The surface this nanobody covered, on a nucleotidyltransferase domain-containing protein from Methanomicrobiales, ran from a largely hydrophobic helical face onto neighboring strands, with charged side chains around its edges. The structures and binding changes described here all came from computer prediction, not measurement.

Target sequence: MDEIRAFASVVRARFRIDRIILFGSVASGTLHEGSDIDLIVVGDFSGRFHQRIAALLDLTDLPVEPLCYTPEEFRHLLDEQNTFILSALSEGIDL

Starting nanobody: QVQLQESGGGLVQAGGSLRLSCAASGGIMRRMFVAWFRQAPGKAREFAAGILTRQGFRDYEDSVKGRFTISRDNAKNTMYLQMNSLKPEDTAVYYCAAFNHHHGGRPGFSFRFDYWGKGTQVTVSS

The two are predicted to dock like this:
């Protein structure tokens, strides 16, 4: 957990971030060998989706799986009631 | 190790449609960003469309947006590119590529596709 919060701080130092949400097995406390650190990161990202992911992966050795949205993209997902996003928010922890 | 195989290329008249397939073997696409790149004669390879296979988030180059649709079939471990309203400018070799976004621990690589298919030719005649 402390390492994940440290990563969140590094991300906030590099990007203008509205939210970082930890969800999935790490948020529920179900840690094991195959566990990923599932993150939704909302901020002022530029570039293509895969470029945003790669930029975050370059900042850490942790097994993170970041989903990087702009505030407008994230609002659109909420407006259309995207079931994946709603599920992640219901179980997630704001960092 | 994941291996990618494209199919569905061919010759089509302008305004026509083609559907490309990218079948994966040796691994599951679940935790990958999978994309189509294209390379026209005498030009650099460029991004056309991509999908984050787990979440289904889709991204398109501006010149194909509204005409191309990327999708996947989880049961067949296959990604598709539906190409409609084709133009002569769409003529290129189309490559399937995959990026494992769970691939942390490689500093200095801010963007990298680890797996590439051999490519399939798409030719659009006027």
């Amino acid at each position: 957990m402390d390492e994940i919060r440290a990563f969140a701080s590094v991300v906030r130092a590099r990007f203008r971030i509205d939210r970082i949400i930890l969800f999935g097995s790490v948020a529920s406390g179900t840690l094991h060998e195959g566990s990923d650190i599932d993150l939704i990161v909302v901020g002022d990202f530029s570039g293509r989706f895969h470029q945003r992911i790669a930029a975050l992966l370059d900042l850490t050795d942790l097994p993170v799986e970041p989903l990087c949205y702009t505030p407008e993209e994230f609002r659109h997902l909420l407006d259309e009631q995207n079931t994946f996003i709603l599920s992640a928010l219901s179980e997630g922890i704001d960092l | 190790q994941v291996q990618l195989q494209e199919s569905g290329g061919g010759l089509v008249q302008a305004g026509g449609s083609l559907r490309l397939s990218c079948a994966a073997s040796g691994g599951i696409m679940r935790r990958m960003f999978v994309a189509w790149f294209r390379q026209a004669p005498g030009k650099a390879r460029e991004f056309a469309a991509g999908i984050l296979t787990r979440q289904g988030f889709r991204d398109y180059e501006d010149s194909v947006k509204g005409r191309f649709t990327i999708s996947r079939d989880n049961a067949k471990n296959t990604m598709y590119l539906q190409m409609n309203s084709l133009k002569p400018e769409d003529t290129a070799v189309y490559y399937c590529a995959a990026f494992n976004h769970h691939h942390g621990g490689r500093p200095g690589f801010s963007f990298r596709f680890d797996y590439w298919g051999k490519g399939t030719q798409v030719t659009v005649s006027s």

Residues are numbered sequentially along each chain, not by an antibody scheme. At the start, the binder's CDR2 lay over target F49, L67 and Y69, while CDR3 covered target H50, I53 and A54. Binder D59 paired with target R48, and binder R31 and R54 reached an acidic patch formed by target D36, D38 and E65. Each round added mutations to the best design so far, the baseline.

Round 1, F33L+F57L, was predicted to improve binding and became the baseline. In CDR1, L33 still packed against target H50. In CDR2, L57 kept the phenylalanine's contacts with target F49 and Y69 and added L77. The binder shifted, so that its R31 lost its salt bridges and its M32 settled against target I53 and E65. The smaller side chains may have allowed a closer fit, though neither was tested alone.

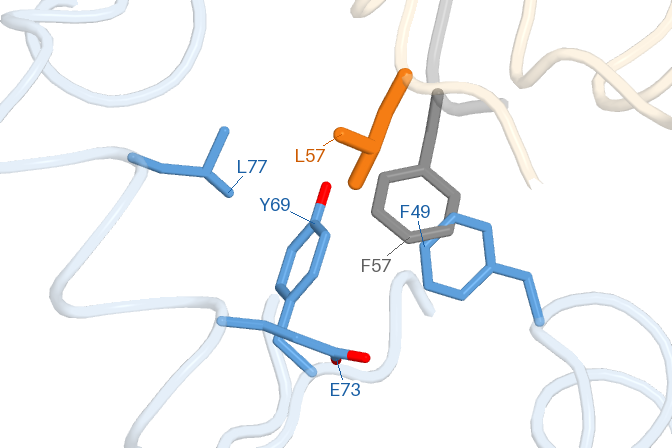
F57L beside target F49, Y69, E73 and L77, with the old side chain gray, the new one orange and target residues blue. These views use one predicted model apiece and draw its polar contacts as dashes; the text goes by what most predictions agree on, which may be fewer bonds.

In round 2, H103T+R112H was predicted to impair binding severely, leaving no reliable pose. Both sites were in CDR3: H103 had hydrogen-bonded to the backbone of target T60, and R112 had packed on target L57 and formed a salt bridge with D58. A shorter, mostly neutral histidine would struggle to replace that bridge.

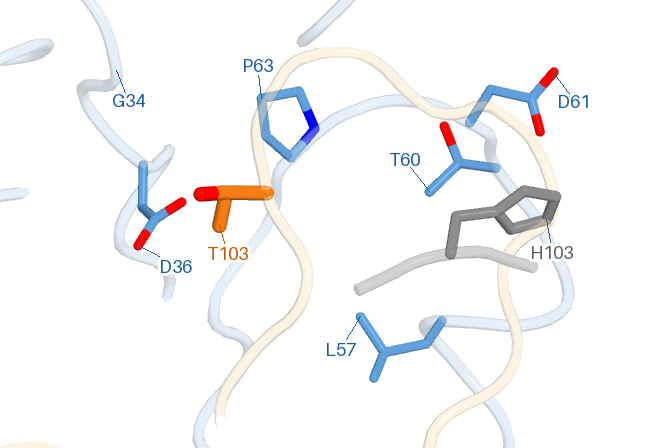
H103T overlaid on the baseline pose, near target T60, D61 and P63.

D59R+F99I, in round 3, also brought a large predicted loss, and the binder could not be placed with confidence. Binder D59 had paired with target R48, so arginine would set like charges together. F99, in CDR3, had rested on target H50, I53 and L57, a span that isoleucine might not cover.

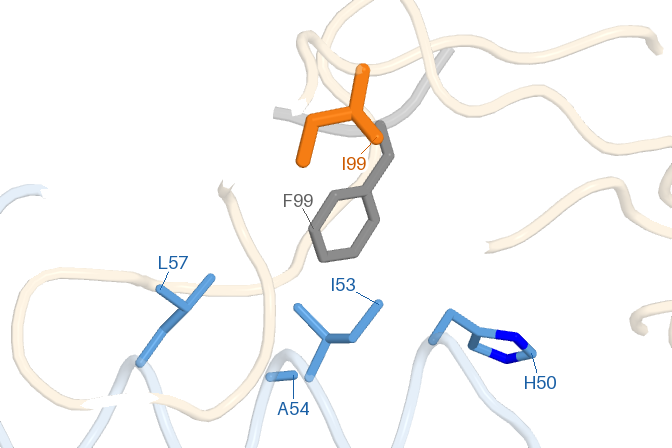
F99I overlaid on the baseline pose, facing target H50, I53, A54 and L57.

Round 4 tried R54Y+F99L, which was predicted to weaken binding greatly and gave no dependable complex. Tyrosine could not reproduce the salt bridges from binder R54 to target D38 and E65, and position 99 again lost its ring. Either might have been responsible.

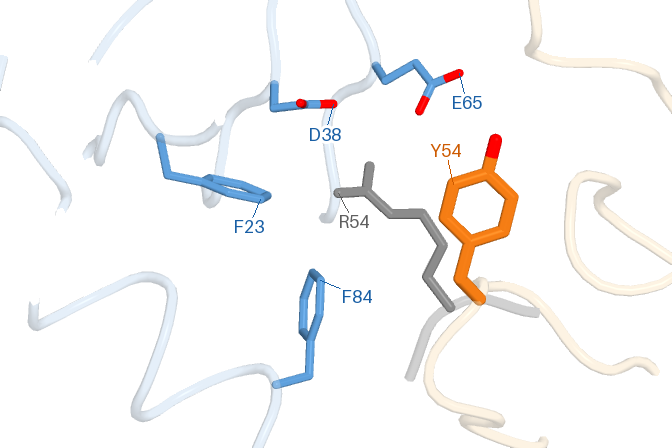
R54Y overlaid on the baseline pose, near target D38, E65 and F84.

With R58F+D59F in round 5, predicted binding fell sharply and the placement became uncertain. In CDR2, R58 had only grazed target F49, whereas D59 had held both the R48 salt bridge and a hydrogen bond to the F49 backbone. Phenylalanine could supply neither, making D59F the likelier cause.

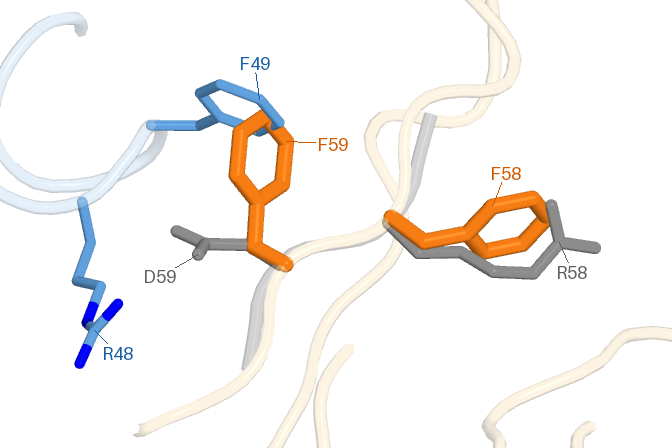
R58F+D59F overlaid on the baseline pose, beside target R48 and F49.

Round 6, F99V+F109L, was predicted to impair binding heavily, again without a trustworthy pose. Binder F109 had made no lasting contact with the target, so suspicion fell on valine being too small to cover the helix as F99 had.

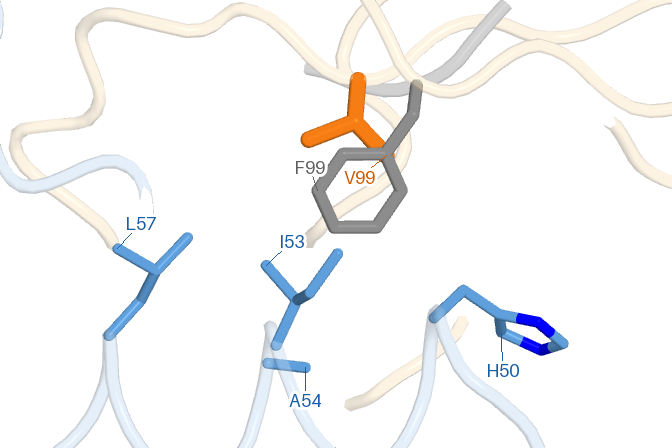
F99V with target H50, I53, A54 and L57.

In round 7, R54A+Q55S+H103R was predicted to improve binding greatly and was carried forward. Binder A54 gave up the arginine's salt bridges but still touched target F84. Where Q55 had lain on target L67 and F84, S55 hydrogen-bonded to Y69, packed against Y69 and L77, and made a backbone hydrogen bond to N82. R103 had no stable partner. Shorter side chains plausibly let CDR2 nestle closer, although the mutations' contributions were not separated.

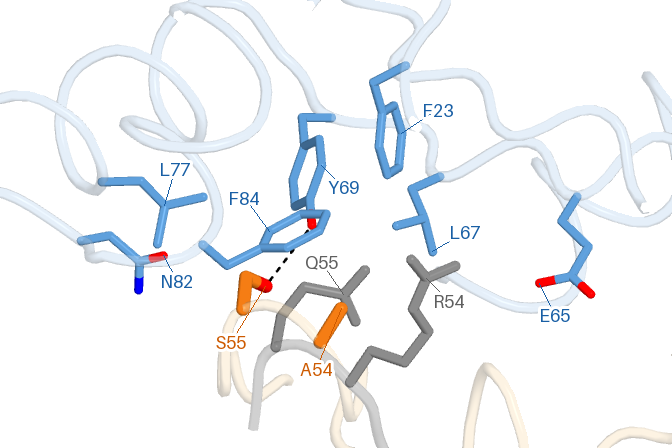
R54A+Q55S among target E65, L67, Y69, L77, N82 and F84.

Round 8 introduced L57A+D59R+G108E, and predicted binding dropped steeply, with no clear docking position. Alanine would remove most of binder L57's packing on target F49, Y69 and E73. R59 would again face target R48, and E108 put an acid where glycine had skimmed target D58.

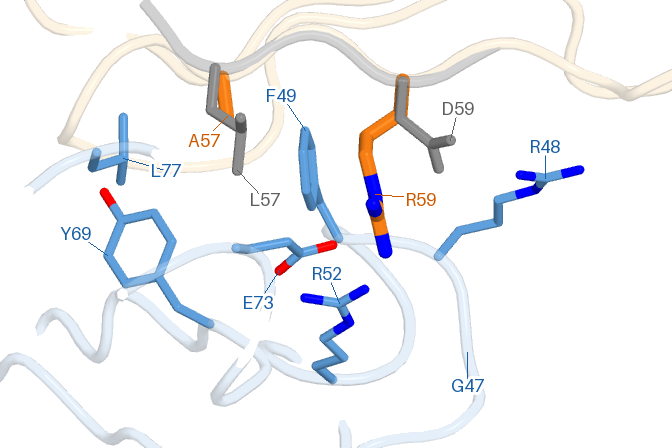
L57A+D59R overlaid on the baseline pose, near target R48, F49, Y69 and E73.

L52F+L57I+S110D, in round 9, was likewise predicted to be far weaker and yielded no convincing pose. Both binder leucines had packed on target F49 and Y69, where a ring or a beta branch might fit poorly. In CDR3, S110 had hydrogen-bonded to target D58, which an aspartate would tend to repel.

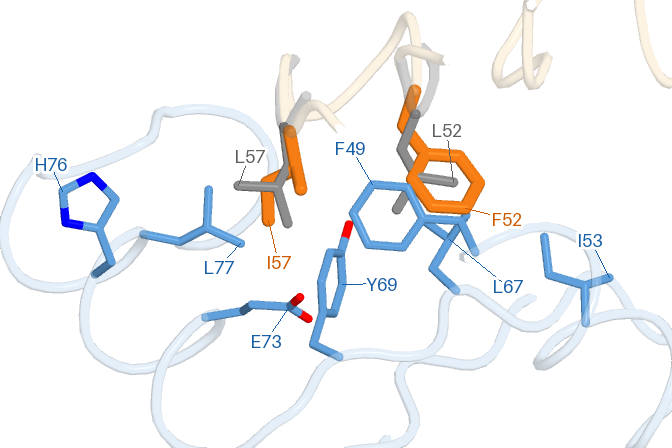
L52F+L57I beside target F49, I53, L67 and Y69.

Round 10, L57M+R58I, was predicted to impair binding. Binder M57 kept the leucine's partners and added target L77, while I58, like the arginine, only brushed F49. The contacts did not account for the loss.

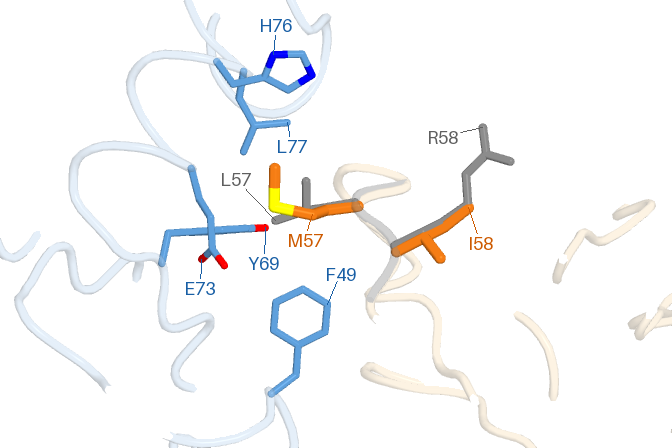
L57M+R58I near target F49, Y69, E73 and L77.

For A54H+H101Y in round 11, the prediction was much weaker binding. Binder H54 added target L67 to its F84 contact, and Y101 packed on target I53 and E65 but lacked the histidine's hydrogen bond to E65. The pose moved, and binder M32 lost its hold on target I53, E65 and P66. The larger side chains may have displaced it, at a cost that new CDR3 contacts did not offset.

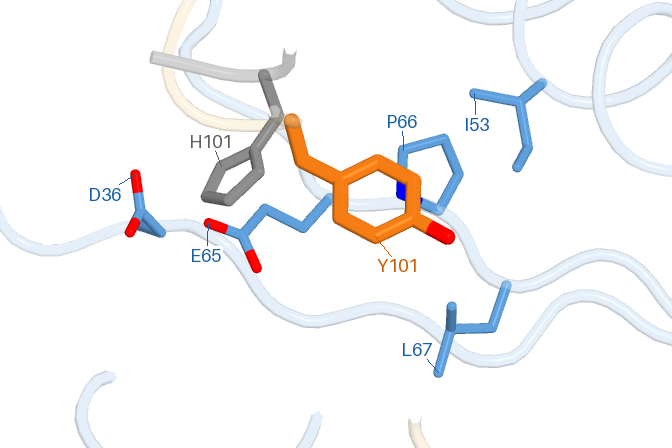
H101Y beside target I53, E65 and P66.

Round 12, L52K+F99Y+H101T, was predicted to impair binding badly, and no credible pose emerged. Lysine put a charge where binder L52 had met target F49 and Y69. Tyrosine added a hydroxyl to the mostly nonpolar site of F99, and threonine was probably too short to reach target E65 as H101 had.

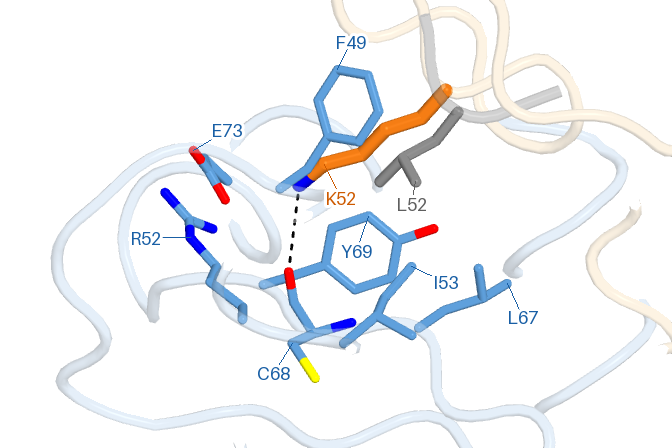
L52K among target F49, I53, L67 and Y69.

In round 13, L33F+L57I+F111Y produced a large predicted decline. Binder F33 and I57 kept their predecessors' contacts, and Y111 went from scarcely meeting target A54 to packing on target A54 and L57 and hydrogen-bonding to D58. But binder M32 again lost its packing, while R31 returned to the acidic patch. This resembled the starting arrangement, which restoring F33 may have encouraged.

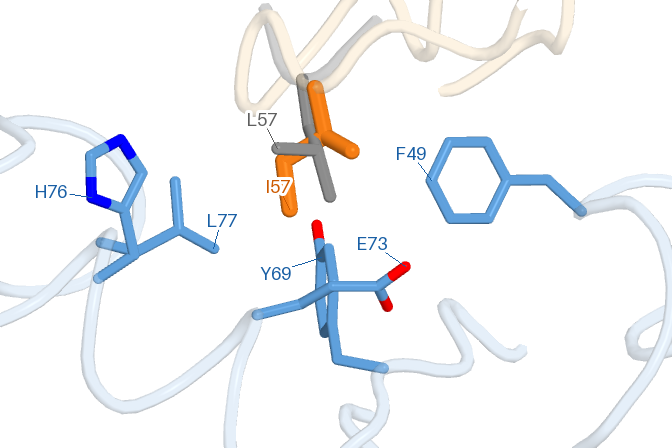
L57I beside target F49, Y69, E73 and L77.

M32K+R58T was predicted to improve binding in round 14 and became the baseline. Binder M32 had packed on target I53, E65 and P66; K32 still lay along E65 and now formed salt bridges with it and D38, although binder H101 lost its hydrogen bond to E65. T58 remained at the fringe of target F49. Lysine's match to the acidic patch was the likelier source of the gain.

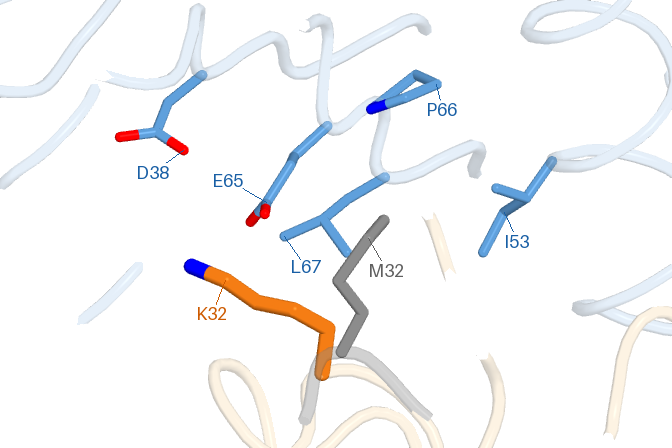
M32K near target D38, I53, E65 and P66.

Round 15, L52M+H101I+F109R, was predicted to impair binding. Binder M52 kept the contacts with target F49 and Y69, and R109 found a salt bridge with target D61. I101 stayed on target E65 but traded I53 for L57, and binder K32 lost its bridge to D38, which may have outweighed the new one.

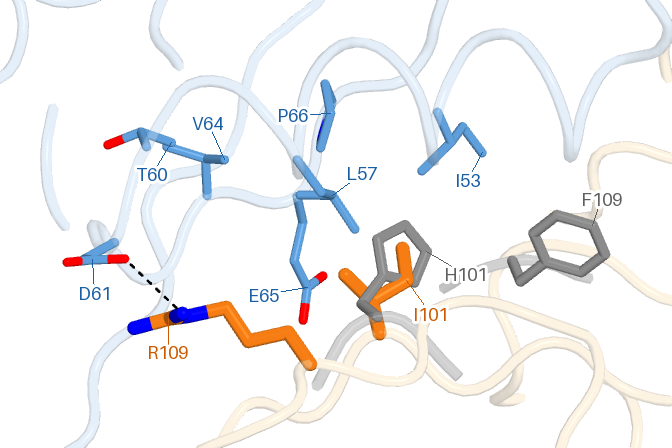
H101I+F109R near target I53, L57, D61 and E65.

Predicted binding also weakened with G108V+F113Y in round 16. Neither glycine nor valine at binder position 108 engaged the target consistently, and Y113 packed on target H50 as F113 had. With the contacts unchanged, the cause was unclear, though valine might have restricted the CDR3 backbone.

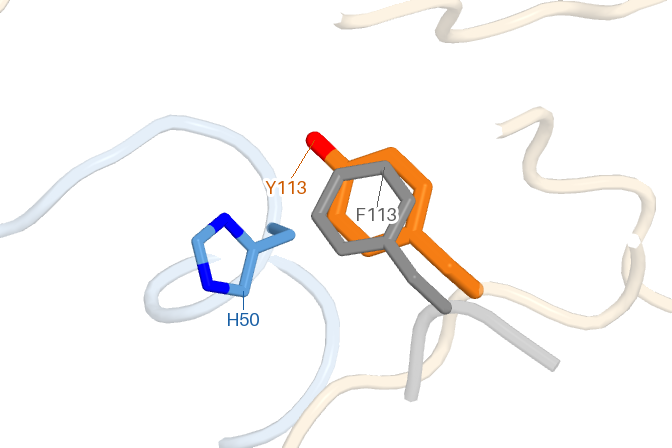
F113Y against target H50.

Round 17 combined L52M+F99L+F113Y and was predicted to impair binding. Binder M52 and Y113 kept their partners, but L99 hardly reached target I53, where phenylalanine had spanned H50, I53 and L57. Binder L33 picked up I53, and K32 again parted from target D38. The thinner packing supported a need for the ring at position 99.

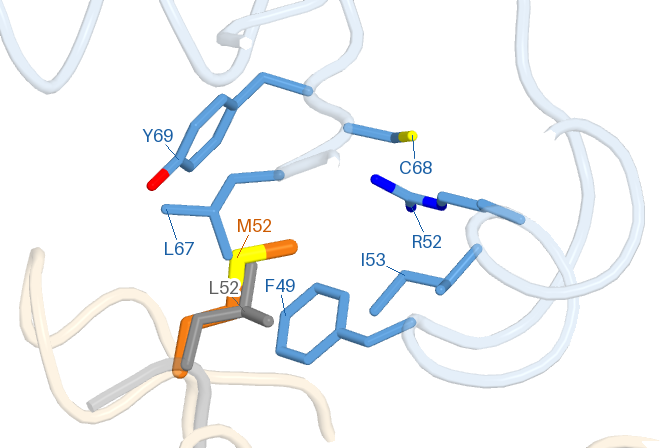
L52M beside target F49, I53, L67 and Y69.

In round 18, L52P+H101R+F113Y was predicted to impair binding drastically, leaving the pose unresolved. Proline could distort CDR2 where leucine had packed on target F49 and Y69. Arginine, replacing the histidine on target I53 and E65, might crowd binder K32. Y113 had already appeared in well-defined complexes and seemed the least likely cause.

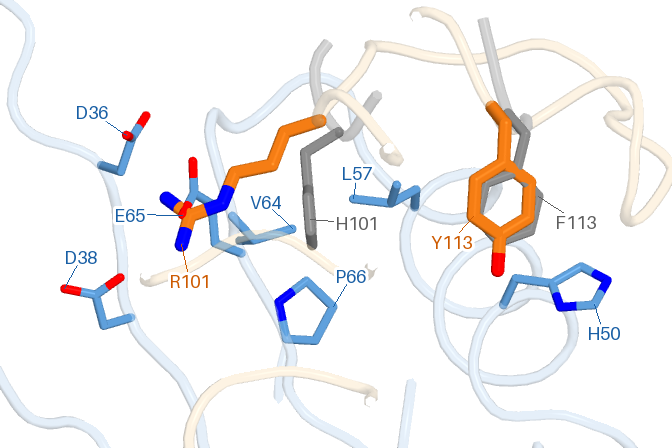
H101R+F113Y overlaid on the baseline pose, near target H50, D38 and E65.

Round 19, L52M+F109R, left predicted binding essentially unchanged, and the baseline stayed. Binder M52 extended from target F49 and Y69 to I53 and L67, while R109, replacing an unengaged phenylalanine, only skirted target A54 and D58. Round 15 had differed from this variant solely by H101I, which implicated that mutation in the earlier loss.

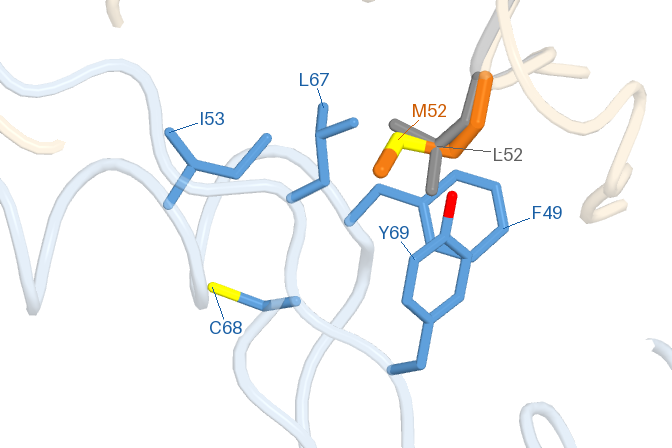
L52M with target F49, I53, L67 and Y69.

The best design overall was therefore that of round 14, carrying M32K+F33L+R54A+Q55S+F57L+R58T+H103R. It had a confidently modelled interface and was predicted to bind far better than the starting nanobody.

Final nanobody: QVQLQESGGGLVQAGGSLRLSCAASGGIMRRKLVAWFRQAPGKAREFAAGILTASGLTDYEDSVKGRFTISRDNAKNTMYLQMNSLKPEDTAVYYCAAFNHHRGGRPGFSFRFDYWGKGTQVTVSS

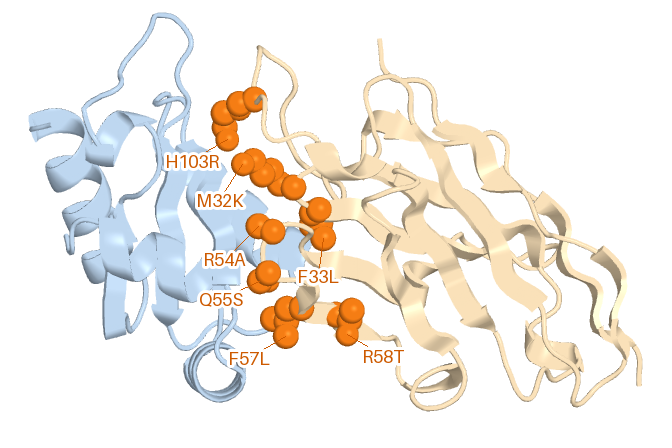
The final complex, with the target pale blue, the binder pale orange and side chains that differ from the start as orange spheres.

Against this target, the predictions favored a hydrophobic center with complementary charges around it. Target F49 and Y69 suited leucines at binder positions 52 and 57, with methionine tolerated at 52. The helix bearing target H50, I53 and L57 was best covered by binder F99, with L33 and F113 also on H50. Near target Y69, N82 and F84, the favored pair was small: alanine at binder 54 and a hydrogen-bonding serine at 55. At the edges, binder K32 met target D38 and E65 with H101 alongside, D59 met target R48, and R112 met target D58.

The predictions disfavored variants that replaced binder F99, D59 or H101, enlarged position 54, put lysine, proline or a ring at 52, or placed an acid near target D58. Because mutations always came in groups, most of these preferences remained inferences, and extra contacts alone were no assurance of better predicted binding.